# Nanobody variants against an Actinoplanes Tim44-like domain-containing protein

Target, a Tim44-like domain-containing protein from Actinoplanes (possibly a single domain): MLVSLYDDATEIKRTDPNIVLVEFLGAYLTDRDDQEAELYSCKAGVEFSQLREFRDEVKRVEVNYSVGIVVAWKNLSIQVLGNRATARVDIVRTISGGGEETFDPWKFEMSDEDGWRVCSADPA

Starting nanobody, numbered sequentially along the chain: EVQLVESGGGLVQPGRSLTLSCAASGFPISTATLGWYRQAPGKQRELVAAIYLKLAFYADSVKGRFTISRDNAKNSIYLQMNSLRPEDTALYYCAALPFNEDELYWGQGTQVTVSS

This is the structural model for those sequences.
Amino acid sequence: MLVSLYDDATEIKRTDPNIVLVEFLGAYLTDRDDQEAELYSCKAGVEFSQLREFRDEVKRVEVNYSVGIVVAWKNLSIQVLGNRATARVDIVRTISGGGEETFDPWKFEMSDEDGWRVCSADPA
Amino acid sequence: EVQLVESGGGLVQPGRSLTLSCAASGFPISTATLGWYRQAPGKQRELVAAIYLKLAFYADSVKGRFTISRDNAKNSIYLQMNSLRPEDTALYYCAALPFNEDELYWGQGTQVTVSS
């Protein structure tokens, strides 16, 4: 995964906010890789403290109970207004081998800063 | 002070049922992750069941026979154990991970013995 300022060499495109958000969610929630997620984040003024708390909670449960928790997302919807966008998505948790899912609605704010980027994440 | 107090253990015949209870104090269980572990003599402590929000996990050896539940109003956690087998004999521990804590709190344990 490479940064957008190297687009010609990396083929990372930030022209579609849907794709950028999906890549951010994969990096942040699935890979739990802050460096990878930073490639899709706003350059300044990011607010991920509540999403970080969510991710840390999942990890604490996994470690303390030695269980796997699968984090996924559904129902992604983005509304674009100029160089800003608001996304809504349900973040889904399932214990590996379990039957039930949790649904948690989240709101993401995005900005077009020489390509779309994710600036903040808050529970909806 | 966080405290977990188990009760409900005893001697039962194979095939019978037993309900374990765990009274929690010092934290609200509604925001905690809760679990039951067991340890048979000479063996390592193993996770039996865990509950996180509405998600439940069960060890393969107890799936379909045991049910974890909680009552937030009574600040209590339960383990319903059906179709008990001699290999379920163990000291059973209630465990909790209160909100924003990094390590489990443990109860003292309650003995379950399944024998003819």
């Amino acid at each position: 995964m490479l940064v957008s300022l190297y687009d010609d060499a990396t083929e990372i495109k930030r022209t579609d906010p849907n794709i950028v958000l999906v890549e951010f969610l994969g990096a942040y929630l699935t890979d739990r890789d802050d460096q990878e997620a930073e490639l899709y984040s706003c350059k300044a003024g990011v607010e991920f403290s509540q999403l970080r708390e969510f991710r840390d909670e999942v990890k604490r449960v996994e470690v303390n109970y030695s269980v796997g928790i699968v984090v996924a997302w559904k129902n992604l919807s983005i509304q674009v207004l100029g160089n800003r966008a608001t996304a809504r998505v349900d973040i889904v948790r399932t214990i590996s081998g379990g039957g039930e899912e949790t649904f948690d609605p989240w709101k993401f704010e995005m900005s077009d800063e020489d390509g779309w980027r994710v600036c903040s994440a808050d529970p909806a | 002070e966080v405290q977990l107090v188990e009760s409900g253990g005893g001697l039962v015949q194979p095939g019978r049922s037993l309900t374990l209870s765990c009274a929690a104090s010092g934290f609200p269980i509604s925001t905690a992750t809760l679990g039951w572990y067991r340890q048979a003599p000479g063996k390592q402590r193993e996770l039996v069941a865990a509950i996180y929000l509405k998600l439940a996990f069960y060890a393969d050896s107890v799936k379909g026979r045991f049910t974890i539940s909680r009552d937030n109003a009574k600040n209590s956690i339960y383990l319903q154990m059906n179709s008990l087998r001699p290999e379920d004999t163990a000291l059973y521990y209630c465990a909790a991970l209160p909100f924003n804590e990094d390590e489990l709190y443990w109860g003292q344990g309650t003995q379950v013995t399944v024998s003819s």

All structures and binding effects reported here were computed, not measured.

## CDR1 and CDR3 at the target helix

The first candidate, Leu34Ser with Asp102Ser, appeared inconsequential for predicted binding, and the starting design remained the running best. In CDR1, Ser34 made a backbone hydrogen bond to target Tyr65, which leucine had only grazed. In CDR3, position 102 lost its backbone hydrogen bond to target Asn64, and Asn100 lost its bond to target Arg60. These changes may have offset each other.

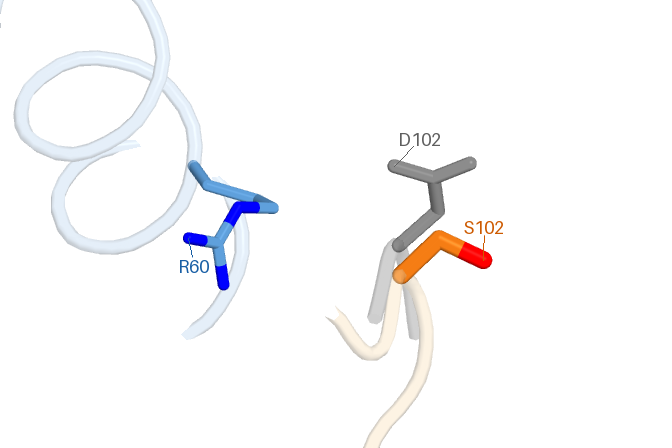
Asp102Ser near target Arg60, with the old side chain gray, the new one orange and the target blue. Here and below, any dashes link polar atoms that lie close in one sampled model; the text follows the consensus of the predictions, so the two can differ.

Once Asn100Gly was introduced, the nanobody was predicted to bind more tightly, and the edit was kept. Asparagine had hydrogen-bonded to target Arg60, whereas the glycine backbone bonded to target Glu57. Glycine's flexibility may have let CDR3 settle differently: binder Phe99 replaced Tyr52 against Glu57, and binder Gly35 and Ala95 gained backbone bonds to target Tyr65, although binder Glu101 lost its bond to Arg60.

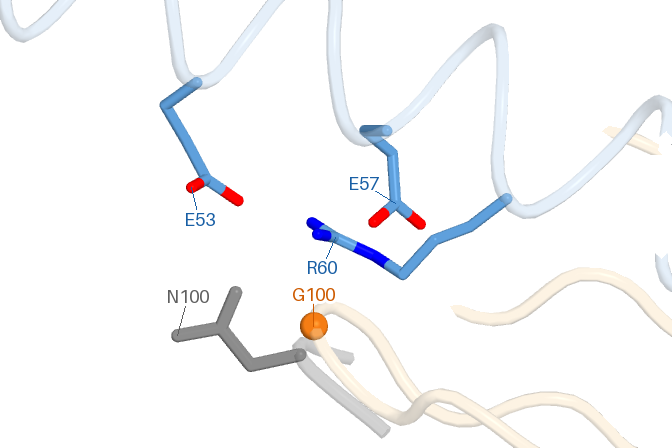
Asn100Gly with target Glu53, Glu57 and Arg60.

## CDR2 at the target strands

Leu55Gly sharply lowered predicted binding and was rejected. Leucine had rested against target Arg93, Thr94, Ile95 and the stretch from Glu100 to Thr102. The glycine candidate could not be placed reliably, suggesting that this large nonpolar side chain anchored CDR2.

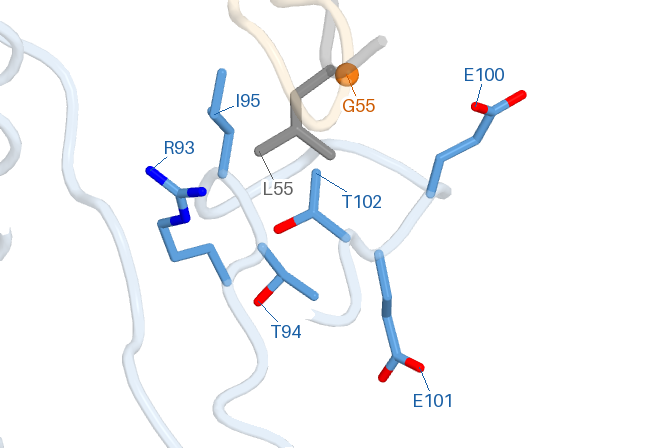
Leu55Gly laid onto the earlier pose, with target Arg93 to Ile95 and Glu100 to Thr102.

## Around target Tyr65

Ala95Leu, at the base of CDR3, had no net effect on modelled binding and was not kept. Leucine traded alanine's backbone hydrogen bond to target Tyr65 for packing against that residue. Framework Tyr37 meanwhile lost its contacts with Tyr65 and the target Asn64 backbone, so the added bulk may merely have displaced a neighbor.

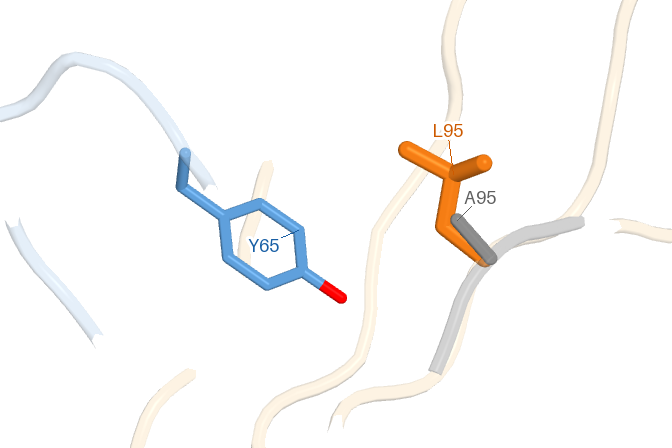
Ala95Leu beside target Tyr65.

Leu34Ser alone appeared detrimental to predicted binding, leaving the running best unchanged. Both residues only brushed target Tyr65. Binder Gly35 lost its backbone bond to that tyrosine, while binder Glu101 regained one to target Arg60. Position 34 usually faces the nanobody core, so a small polar residue may have supported CDR1 less well.

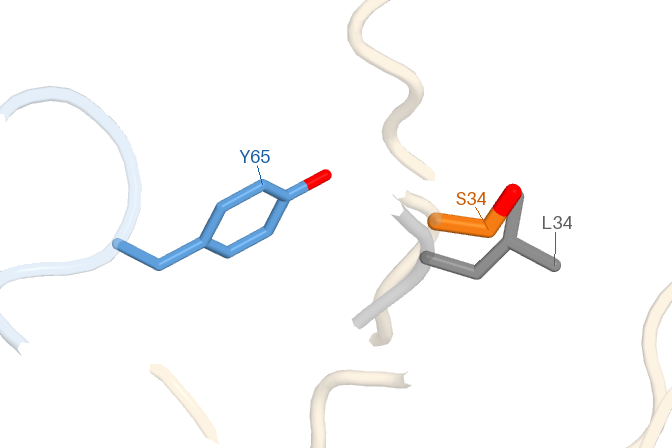
Leu34Ser beside target Tyr65.

## Polar contacts of CDR2 and CDR3

Once Ala56Arg was introduced, the nanobody became a tighter binder in the model, and this candidate became the running best. Alanine had made only glancing contact with target Ile95 and Gly98. Arginine lay against target Glu100, forming a salt bridge and a backbone hydrogen bond. Its length and positive charge probably suited this acidic loop.

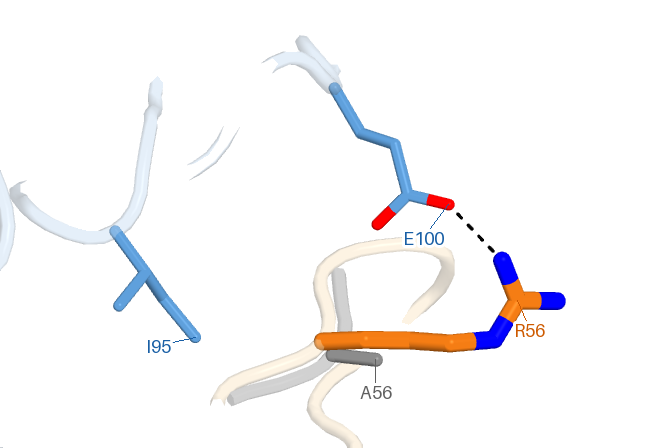
Ala56Arg with target Ile95 and Glu100.

Asp102Ser alone lowered predicted binding and was dropped. In the running best, aspartate only skimmed target Arg60 and Asn64, whereas serine made a backbone hydrogen bond to Asn64. These contacts did not explain the decline, though a longer-range attraction between aspartate and Arg60 may have been lost.

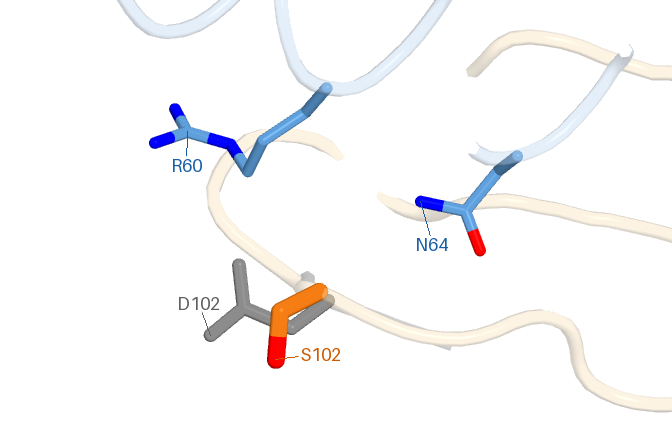
Asp102Ser with target Arg60 and Asn64.

## Nonpolar contacts of CDR1 and CDR2

The binder was next changed by Tyr52Phe and Phe57Pro. Severe impairment of predicted binding followed, with no dependable binding geometry, and neither edit was kept. Tyr52 had contacted target Val61, Ile69 and Arg93, hydrogen-bonding to the arginine, while Phe57 had covered target Val67 and Ile95. One edit removed a hydroxyl; the other removed an aromatic ring and constrained the backbone. Their effects could not be separated.

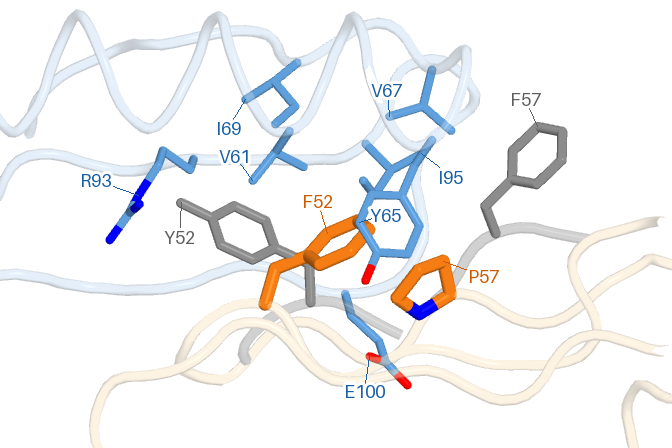
Tyr52Phe and Phe57Pro with target residues including Val61, Val67, Ile69, Arg93 and Ile95.

Gly35Val with Leu55His appeared highly detrimental to predicted binding, and the pair was discarded. No trustworthy complex emerged. Valine may have crowded the site where Gly35 bonded to target Tyr65, and the more polar histidine may have fitted poorly into leucine's place by target Ile95. The latter would agree with Leu55Gly, but either edit could have been responsible.

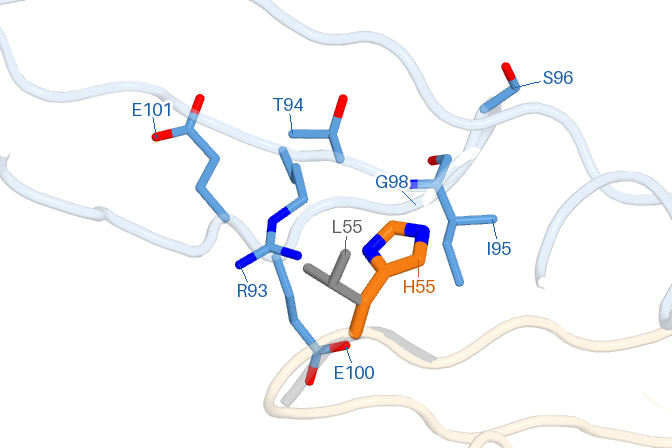
Leu55His laid onto the earlier pose, with target residues including Arg93, Ile95 and Glu100.

With Thr33Leu in CDR1, the nanobody was predicted to bind much more weakly, so threonine stayed. Leucine still contacted target Val61 and Tyr65 but lacked threonine's backbone hydrogen bond to Tyr65. Binder Tyr52 also lost its packing against target Ile69 and Arg93, as did binder Leu97 against Val61. The larger side chain may have wedged the surfaces apart.

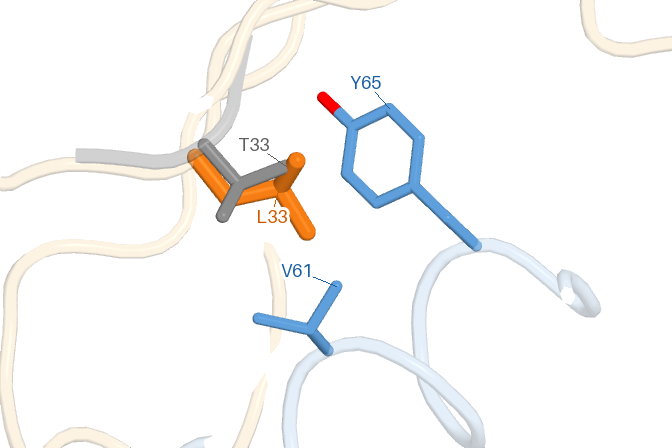
Thr33Leu with target Val61 and Tyr65.

At the same position, Thr33Lys greatly lowered computed binding and was rejected. The candidate had no reliable placement, so its contacts could not be assessed. Together with the leucine result, this suggested little room beside target Val61 and Tyr65, and burying a charge there would probably add to the cost.

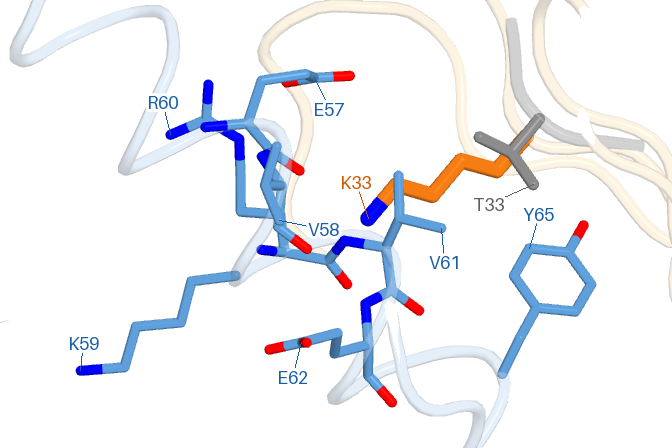
Thr33Lys laid onto the earlier pose, with target Glu57 to Glu62 and Tyr65.

## The rim near target Thr102 and Glu57

Leu53Ser and Pro98Leu together enhanced predicted binding, and both entered the running best. In CDR2, Leu53 had leaned on target Thr102, whereas serine only grazed Thr102 and Arg93. In CDR3, Pro98 had made no persistent contact, and leucine lightly touched target Glu57. These contacts did not account for the gain, and neither edit was tested alone.

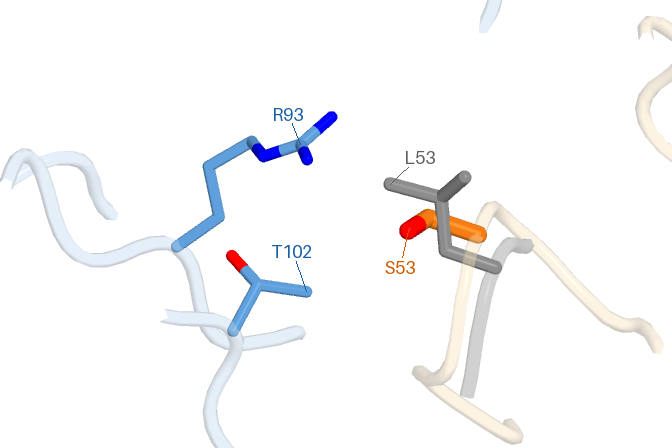
Leu53Ser with target Arg93 and Thr102.

Phe99Pro with Asp102Ser appeared strongly detrimental to modelled binding, and neither was retained. Proline lost phenylalanine's packing against target Glu53 and Glu57, while Ser102 preserved a backbone bond to target Asn64. Binder Gly100 and Ala95 lost their backbone bonds to the target, although binder Glu101 gained one to target Arg60. Proline may have distorted CDR3, but Asp102Ser had been unfavorable alone and could have contributed.

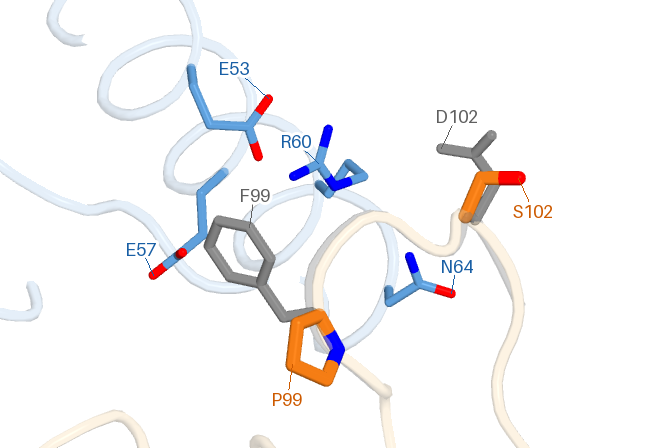
Phe99Pro and Asp102Ser with target Glu53, Glu57, Arg60 and Asn64.

Once Phe99Arg was introduced, the nanobody became a weaker predicted binder, and the running best stood. Despite its complementary charge, arginine made no lasting contact with target Glu53 or Glu57, where the ring had lain. Binder Gly100 lost its bond to Glu57, which binder Tyr52 engaged instead. Packing seemed to matter more here than charge.

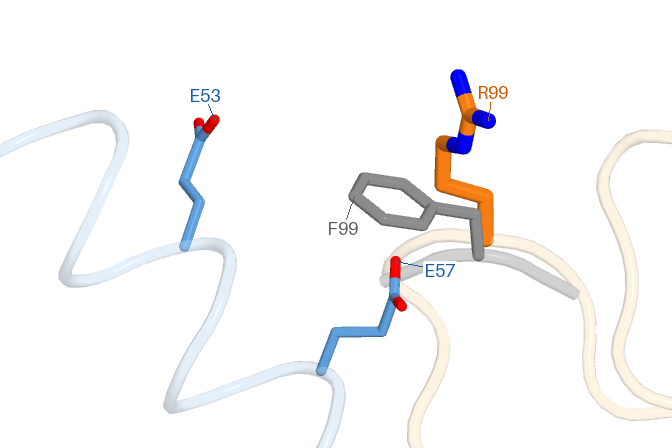
Phe99Arg with target Glu53 and Glu57.

## The flanks of CDR1 and CDR3

Ile29Val kept predicted binding steady and was not adopted. Neither side chain consistently reached the target, which probably explained why this small CDR1 trim was tolerated.

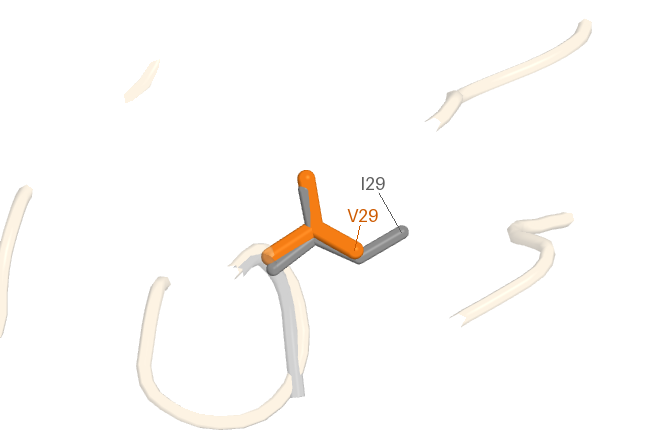
Ile29Val, with no target residue close enough to draw.

Glu103Gly had no net effect on computed binding and was not carried forward. Glycine made a backbone hydrogen bond to target Asn64, which glutamate had scarcely reached. Binder Asp102 gave up its own bond to Asn64 and settled against target Arg60, while binder Ala50 lost its packing against target Tyr65. Contacts thus seemed to be redistributed rather than added.

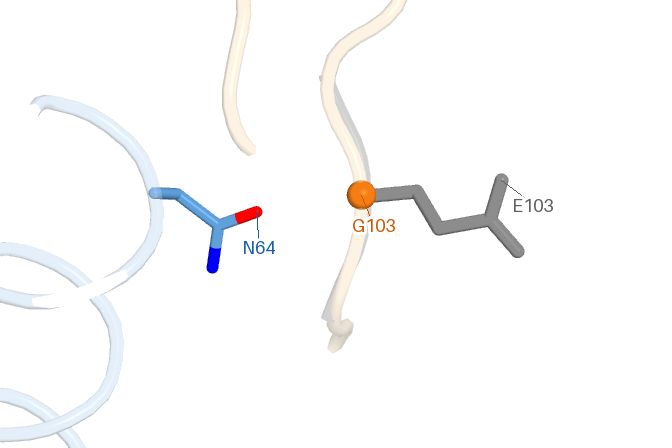
Glu103Gly beside target Asn64.

## The whole interface

The best design overall carried Leu53Ser, Ala56Arg, Pro98Leu and Asn100Gly. It was predicted to bind far better than the starting nanobody, and its interface was modelled with moderate confidence.

Final sequence: EVQLVESGGGLVQPGRSLTLSCAASGFPISTATLGWYRQAPGKQRELVAAIYSKLRFYADSVKGRFTISRDNAKNSIYLQMNSLRPEDTALYYCAALLFGEDELYWGQGTQVTVSS

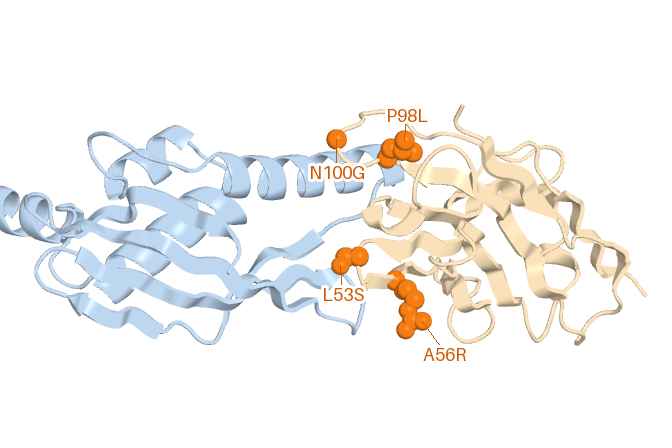
The final complex, with the target pale blue, the binder pale orange and side chains that differ from the start as orange spheres.

Along the target helix, the predictions favored a compact threonine at binder position 33, which surrounded target Tyr65 together with binder Tyr37, Leu47, Ala50, Leu97 and Leu104. In CDR3 they favored an aromatic ring at 99 against target Glu53 and Glu57, glycine at 100 with its backbone bonded to Glu57, and aspartate over serine at 102.

Across the target strands and adjoining loops, they favored a nonpolar leucine at binder position 55 and arginine at 56, paired with target Glu100. Binder Tyr52 and Phe57 supplied aromatic packing, though their importance was tested only jointly.

The predictions argued against longer side chains at binder position 33, removal of the side chain at 55, serine alone at 34, and arginine at 99 despite the nearby acidic residues. Proline at 57 or 99, valine at 35 and histidine at 55 also warranted caution, although each occurred only within an unfavorable pair.